Shaping a minibinder for an IPExxxVDY family protein

The target, an IPExxxVDY family protein from Flavobacteriales: MLHTLEWEYEPDYELFGLSSTFGCHRLAWSMNKAFGWSMCCDQDVVSTHGRETETVHPSMRYVSEADGVAVTLVLNRLAEGMLLEGVSGLDYLVLLNHHELAAHEFLAQLRQLREVSYAMALDPEASGAIEPLSVFD

The starting binder, a 75-residue minibinder: EEDLDFLRTFFSKEKFEEVLEAAKEKGKKEALETFFEYLKESPTIRYEYKSEDDFEDFVYQLEFMFEEILEELLA

Modelled complex:
């Protein structure tokens, strides 16, 4: 049996995590200003982790074909639980598709924001993000 | 101007433009009612309050901010 079929999933986004004491609207506003984006409220992400205790995580999103970018900010930490348990020290997740900046350049700019205390690149598979974040593919 | 950019994170560009057009066509009262309706449906706003009273205070503050912006845009 060949395992060459398309079932091997590779996400179209690069994944980052960040810590912040600010709410998502203030954080999104700051990122919008820094990168020239217009993120606003978008669809929720429902965690299937621990099926008896589902958590609903808000997101903010901006998509521009003209700029060649899709960016999503997701609340990882809620009072009800974490979206990604393996990265419980990170308050938010950022998914970035089709951007002009290399991952390390984007991360360096994130770290310069007043609202960002800490930021790091994440491997979507190792962090357990593939299934929960597949809605943004 | 900063207030406007902050408020835009709560709505899509299209919804925000609908509220502004309502203000021009139907008046400030109906624009604020539309704004309220969209805020109550916002998935992120529930994260900003612990009680119904806190929610009402938060929404009132946003409504005040929006009303001031409308007065500037319509002046």
């Amino acid at each position: 049996m060949l395992h060459t079929l398309e079932w091997e999933y590779e996400p179209d986004y690069e994944l980052f995590g960040l810590s912040s004491t600010f709410g998502c609207h203030r954080l999104a506003w700051s990122m919008n200003k820094a990168f020239g984006w217009s993120m606003c409220c978008d669809q929720d992400v429902v965690s299937t982790h621990g099926r008896e205790t589902e958590t609903v995580h808000p997101s903010m999103r901006y998509v521009s074909e003209a700029d060649g970018v899709a960016v999503t900010l997701v609340l990882n930490r809620l009072a009800e639980g974490m979206l990604l348990e393996g990265v419980s020290g990170l308050d938010y997740l950022v998914l970035l598709n089709h951007h002009e900046l290399a991952a390390h350049e984007f991360l360096a700019q994130l770290r310069q924001l007043r609202e960002v205390s800490y930021a790091m690149a994440l491997d979507p598979e190792a962090s357990g993000a593939i299934e929960p974040l597949s809605v943004f593919d | 101007e900063e207030d406007l950019d902050f408020l835009r994170t709560f709505f899509s560009k299209e919804k925000f433009e609908e509220v502004l057009e309502a203000a021009k066509e139907k008046g400030k009262k109906e624009a604020l009612e539309t704004f309220f309706e969209y805020l109550k449906e916002s998935p992120t706003i529930r994260y900003e309050y612990k009680s119904e009273d806190d929610f009402e205070d938060f929404v009132y503050q946003l409504e005040f901010m929006f009303e001031e912006i409308l007065e500037e845009l319509l002046a």

The site on the target includes a helical stretch bearing H25, R26, W29 and K33, loop residues G23, C40, C41 and D44, and a largely nonpolar patch of V56, P58, L75 and L78 with E80 nearby. Every structure and every effect on binding here comes from computer prediction, not measurement. Substitutions are always in the binder, and each variant is built on the running best and compared with it.

Problem: Binder F6 and F10 lie against target H25, F6 and T9 against W29, and F11 grazes C40. T9 also hydrogen-bonds to H25 and C41. What happens to binding in the F6V/T9E/F10Y/F11H variant?

Solution: It likely drops sharply, and no reliable complex emerges. Shrinking F6 while adding polar groups nearby may spoil the packing around target H25 and W29.

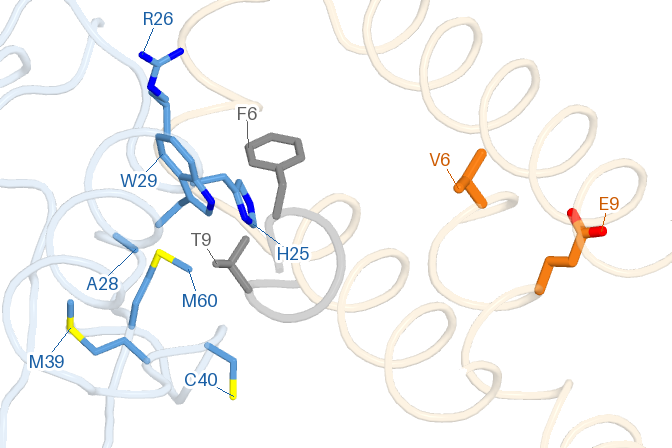
T9E and F6V overlaid on the earlier pose near target H25 and W29, with old side chains gray, new ones orange and target residues blue. These views use one predicted model apiece and draw its polar contacts as dashes; the text follows the consensus of the predictions, so the two can differ.

Problem: Binder F11 grazes target C40, P43 rests on C41, and I45 has no steady partner. Is F11L/P43T/I45M bad news for binding?

Solution: No, predicted binding rises, and this becomes the running best. T43 hydrogen-bonds to target D44, which proline cannot do, and packs on P58. L11 and M45 make only light contact, while binder Y47 and E48 gain hydrogen bonds to target E80 and H25, and T9 loses its bond to H25. The new bonds may explain the gain, though no substitution can claim it alone.

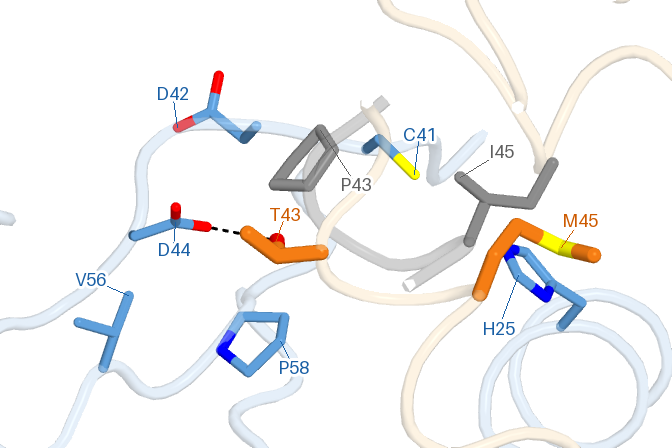
P43T and I45M with target H25, D44 and P58.

Problem: Binder T44 packs on target C24, C41 and P58 and hydrogen-bonds to H25. Is this binder improved by T44A?

Solution: It appears so, and A44 is carried forward. Alanine keeps only the P58 contact, while binder T43 now reaches target V56. A smaller residue may let the helix settle better, outweighing the lost hydrogen bond.

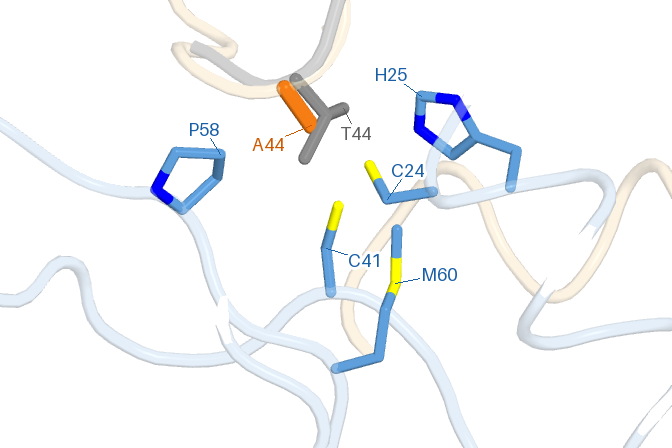
T44A with target C24, H25, C41 and P58.

Problem: Binder E2 forms a salt bridge with target K33 and a backbone hydrogen bond with W29, S12 grazes C40 and C41, and D54 has no steady partner. True or false: E2D/S12T/D54V weakens binding.

Solution: True, it is predicted to weaken. D2 keeps both bonds and T12 packs on target C41, but binder Y47 loses its L75 contact and E80 hydrogen bond. That distant loss may matter, though its cause is unclear.

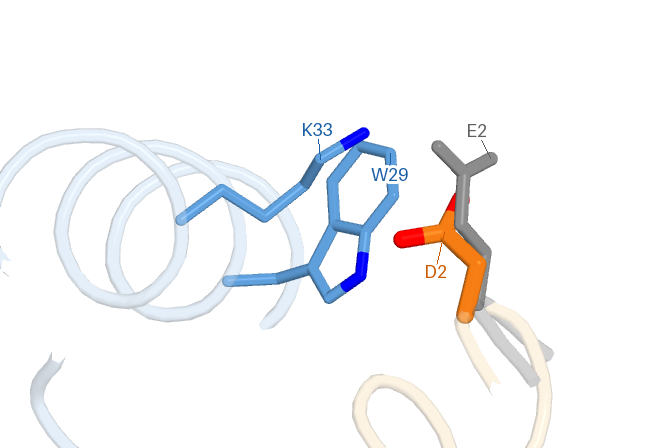
E2D with target W29 and K33.

Problem: Binder L11 and K13 graze target C40, and M45 now packs on H25. What happens to binding with L11F/K13R/M45E?

Solution: It likely goes far down. F11 still only grazes the target, R13 and E45 find no steady partner, and binder Y47 loses its bond to E80. A charged glutamate is plausibly a poor replacement for methionine against the histidine ring.

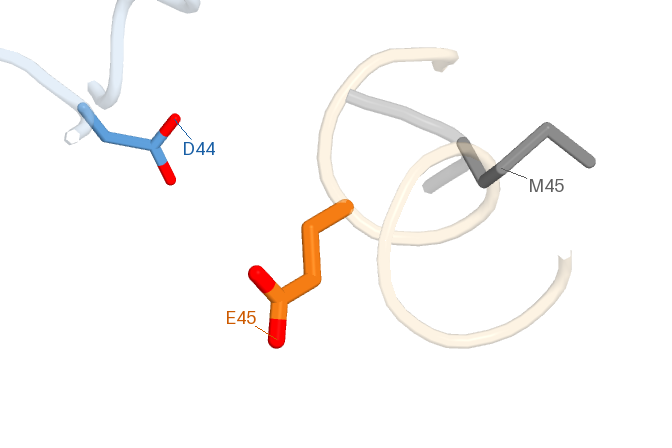
M45E near target D44, with the old binder overlaid on the new pose.

Problem: Binder E2 pairs with target K33, L11 and K13 graze C40, and A44 sits on P58. Does E2R/L11E/K13F/A44E hurt binding?

Solution: Yes, predicted binding suffers badly, with no dependable placement of the binder. One suspect is E44, which brings bulk and charge where trimming helped.

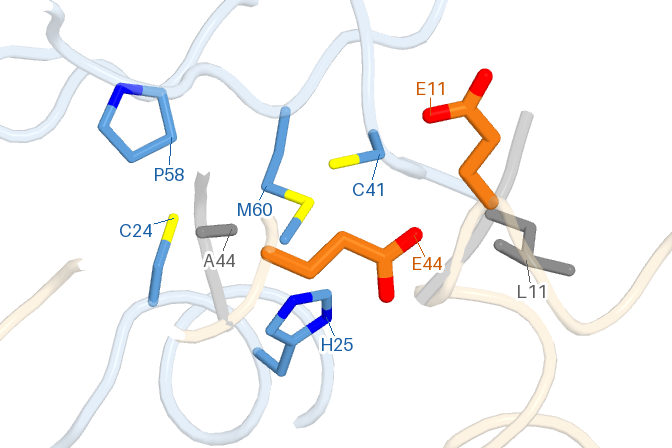
A44E and L11E with target C24, H25, C41 and P58.

Problem: Binder E2, K13 and A44 hold those same contacts, and F10 lies on target H25. Is the binder improved by E2R/F10D/K13R/A44L?

Solution: It appears not; modelled binding worsens greatly and the pose is uncertain. Leucine may crowd position 44, and aspartate cannot supply the broad surface of F10.

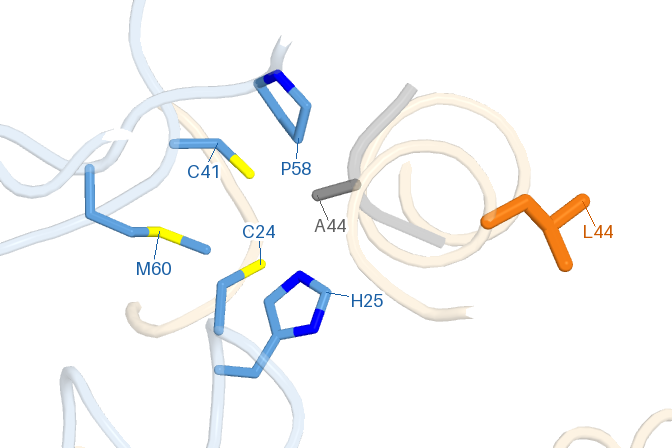
A44L overlaid on the earlier pose, with target C24, H25 and P58.

Problem: Binder R8 and L11 graze target C40, F10 packs on H25, and E48 hydrogen-bonds to H25. True or false: R8V/F10L/L11I/E48H makes a weaker binder.

Solution: True, it is expected to be much weaker, and no convincing complex forms. Removing both an aromatic and an acidic partner from target H25 may be responsible.

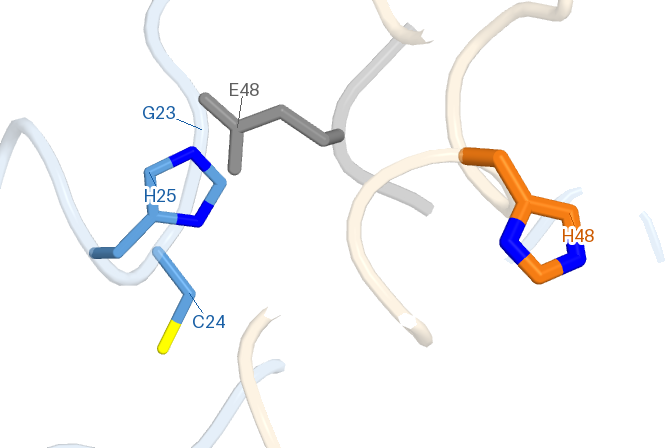
E48H with target G23, C24 and H25.

Problem: Binder D5 brushes target W29, F10 packs on H25, and S12 grazes C40 and C41. What happens to binding with D5N/F10H/S12N?

Solution: It likely goes down. Each new residue keeps the old contacts, so these do not explain the loss. Perhaps the more polar H10 packs less favorably than phenylalanine.

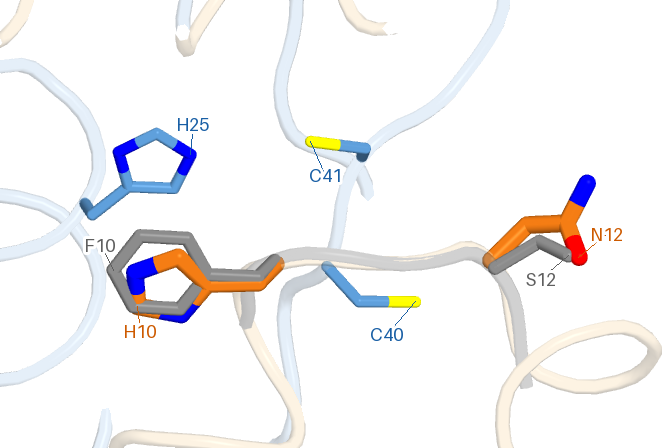
F10H and S12N with target H25, C40 and C41.

Problem: Binder E2 bonds to target W29 and K33, R8 grazes C40, and E48 bonds to H25. Is E2Q/R8S/E48R bad for binding?

Solution: Yes, computed binding declines. Q2 merely brushes its partners, S8 still grazes target C40, and R48 lies on G23 without bonding to H25. Binder Y47 also leaves L75. Arginine, a hydrogen-bond donor, probably cannot replace the accepting carboxylate of E48.

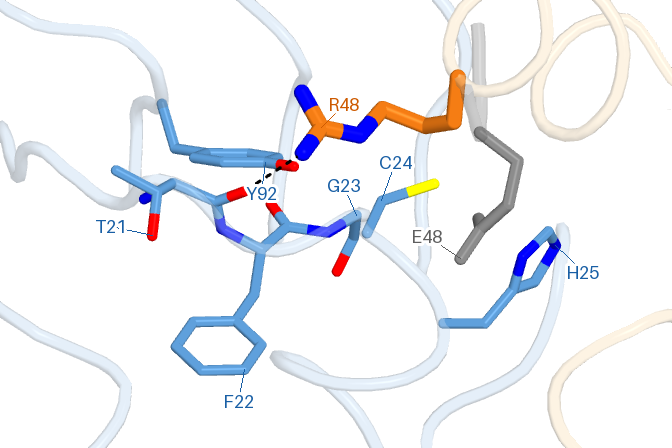
E48R with target G23, C24 and H25.

Problem: Binder E2 has its salt bridge to target K33 and backbone bond to W29. Is the binder improved by E2K alone?

Solution: It appears not; predicted binding hardly changes, so E2 stays. K2 makes no steady contact, which suggests this salt bridge contributes little, as is common for exposed charge pairs.

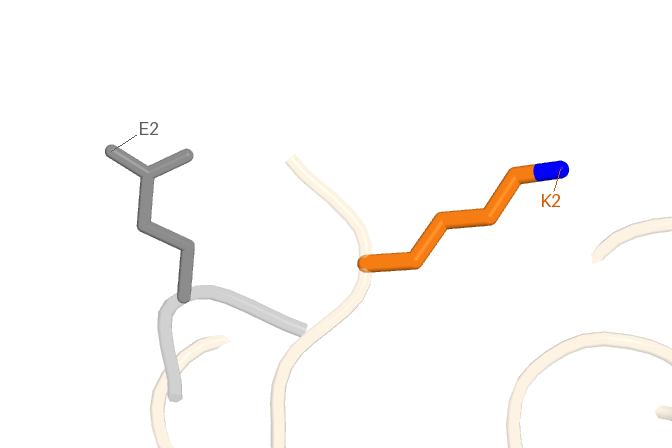
E2K with the old binder overlaid on the new pose and no target residue close enough to draw.

Problem: Binder F6 packs on target H25, R26 and W29, R8 and S12 graze C40, and E48 bonds to H25. True or false: F6P/R8T/S12N/E48D weakens binding.

Solution: True, it is predicted to be far weaker, with no trustworthy pose. Proline removes the aromatic ring and tends to disrupt helices, while the shorter D48 may reach target H25 poorly.

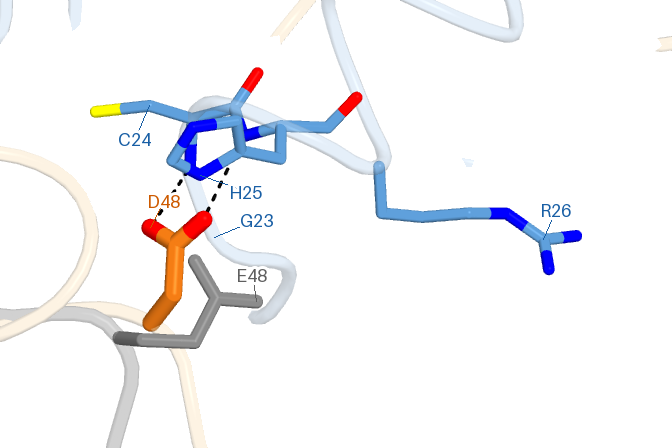
E48D with target G23, H25 and R26.

Problem: Binder T43 hydrogen-bonds to target D44 and packs on V56 and P58. What happens to binding in the T43L variant?

Solution: It likely falls steeply. The binder shifts, leaving L43 just brushing target H25. Binder T9 gains contacts, but A44, M45 and Y47 lose their packing on P58, H25 and L75 respectively. Leucine is larger and has no hydroxyl, so threonine's size and hydrogen bond probably help seat this helix.

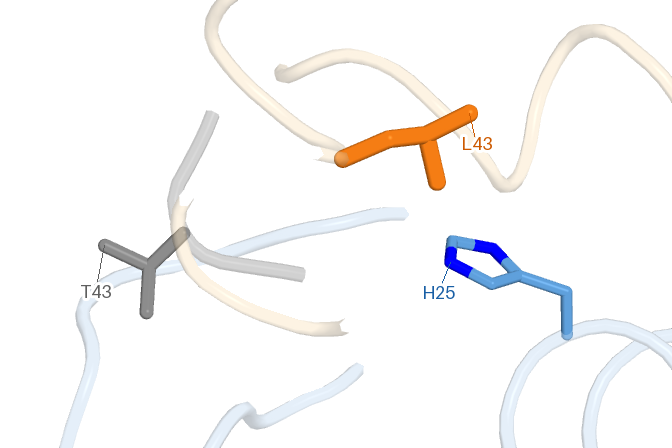
T43L near target H25, with the old binder overlaid on the new pose.

Problem: Binder E2 bonds to target W29 and K33, while A22, K26 and K28 have no steady target contact. Does E2D/A22V/K26E/K28I harm binding?

Solution: No, predicted binding rises, giving a new running best. D2 keeps both bonds and adds packing on target W29, while the others remain off the interface. E2D also appeared in a losing variant, so the contacts do not settle the cause; the remote changes may help the binder's fold.

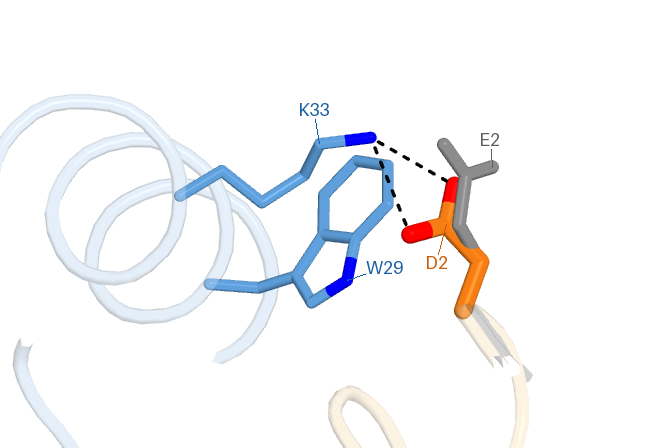
E2D with target W29 and K33.

Problem: Binder D5 brushes target W29, S12 grazes C40 and C41, and E68 has no steady partner. Is the binder improved by D5E/S12T/E68K?

Solution: It appears not; modelled binding stays about level, and nothing is carried forward. The contacts are unchanged, consistent with tolerant positions at the rim or outside the site.

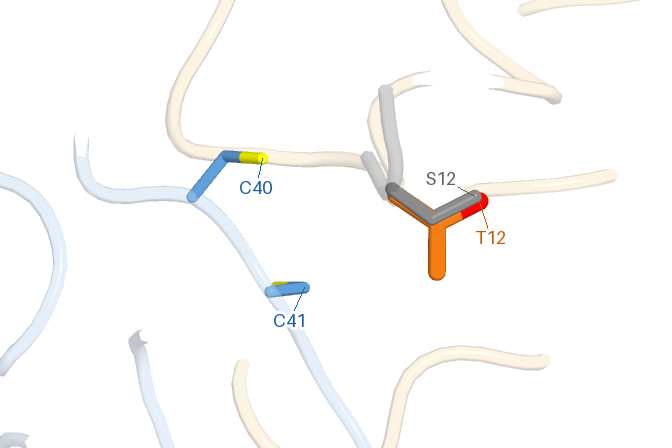
S12T with target C40 and C41.

Problem: Binder F10 and E48 both engage target H25, L11 grazes C40 and C41, and T43 bonds to D44. True or false: F10H/L11R/T43K/E48L makes a weaker binder.

Solution: True, predicted binding collapses and the binder finds no reliable position. L48 cannot hydrogen-bond through its side chain, and K43, though opposite in charge to target D44, may be too long.

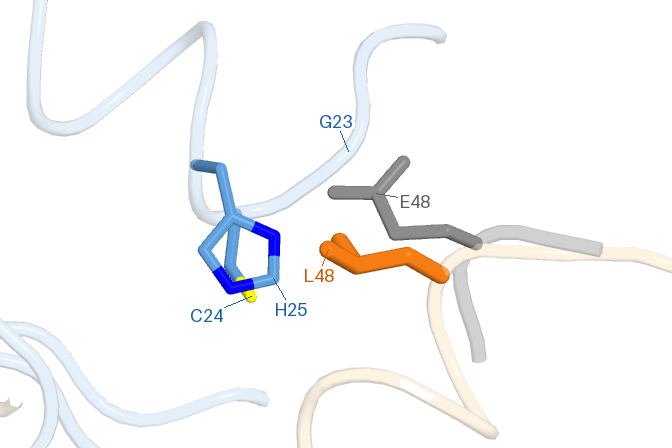
E48L overlaid on the earlier pose, with target G23, C24 and H25.

Problem: Binder F10 packs on target H25, while L11 and S12 graze C40 and C41. What happens to binding with F10E/L11N/S12D?

Solution: It likely plunges, and the complex cannot be modelled with confidence. Replacing nonpolar F10 and L11 with polar residues may undermine both the interface and the binder's own packing.

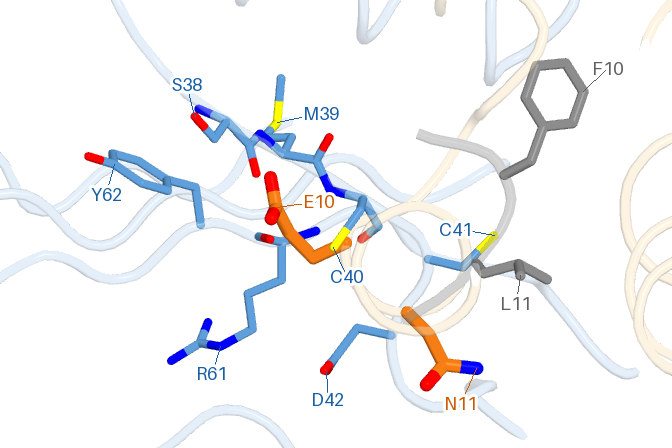
F10E and L11N overlaid on the earlier pose, with target M39, C40 and C41.

Problem: Binder F6 packs on target H25, R26 and W29, and M45 on H25, while E37 and M65 have no steady target contact. Is F6Y/E37K/M45L/M65E bad news for binding?

Solution: Yes, predicted binding suffers greatly. Y6 loses target R26, L45 only brushes H25, and binder Y47 and E48 lose hydrogen bonds to E80 and H25. Even conservative swaps may disturb the fit around H25, although M65E could instead harm the fold.

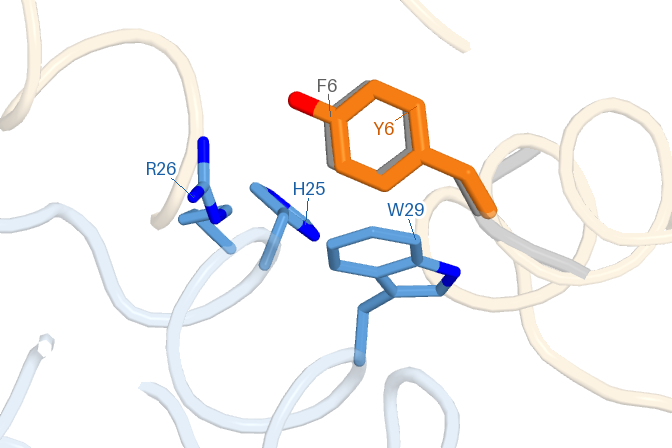
F6Y with target H25, R26 and W29.

Problem: Binder D2 engages target W29 and K33, R8 and S12 graze C40, and E48 packs on G23 and bonds to the backbone and side chain of H25. Is the binder improved by D2R/R8I/S12N/E48N?

Solution: It appears not; expected binding is much worse. R2 only brushes target W29, I8 and N12 stay peripheral, and N48 still bonds to H25 but loses the backbone bond and packing. Binder F6 leaves R26, and T9 loses its backbone bond to C41. Asparagine may be too short to stand in for glutamate.

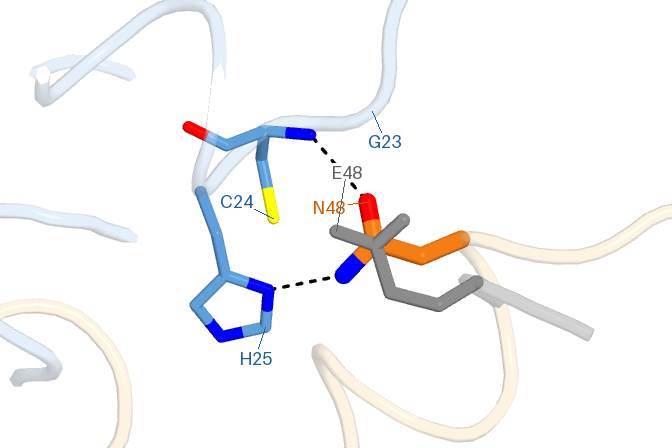
E48N with target G23, C24 and H25.

The overall best carries E2D/F11L/A22V/K26E/K28I/P43T/T44A/I45M and is predicted to bind far better than the start, with a confidently modelled interface.

Its sequence: EDDLDFLRTFLSKEKFEEVLEVAKEEGIKEALETFFEYLKESTAMRYEYKSEDDFEDFVYQLEFMFEEILEELLA

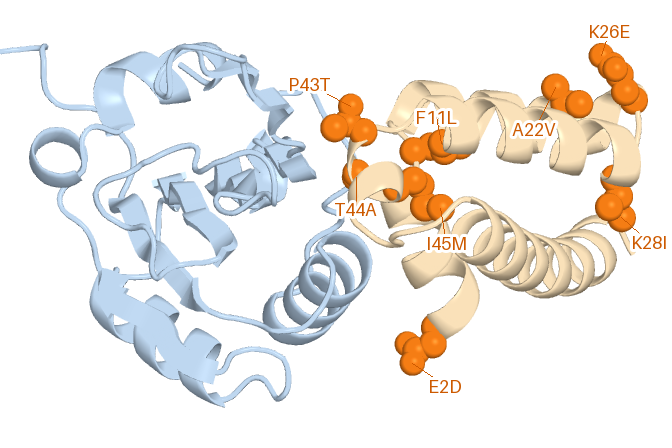
The whole final complex, with the target pale blue, the binder pale orange and side chains that differ from the start as orange spheres.

The predictions favor surrounding target H25 with binder phenylalanines at 6 and 10, methionine at 45 and a hydrogen-bonding glutamate at 48. Binder F6 and T9 cover target W29, T9 pairs with the C41 backbone, and Y47 spans P58, L75 and L78 while bonding to E80. These preferences are inferred from contacts and grouped substitutions.

The clearest evidence, from single substitutions, favors a small, hydroxyl-bearing threonine at binder 43 to meet target D44, and a compact alanine at binder 44 against target P58. The salt bridge from binder position 2 to target K33 looks optional. The predictions argue against bulk at binder 43 or 44, polar replacements for F6, F10 or M45, and shortening or recharging E48.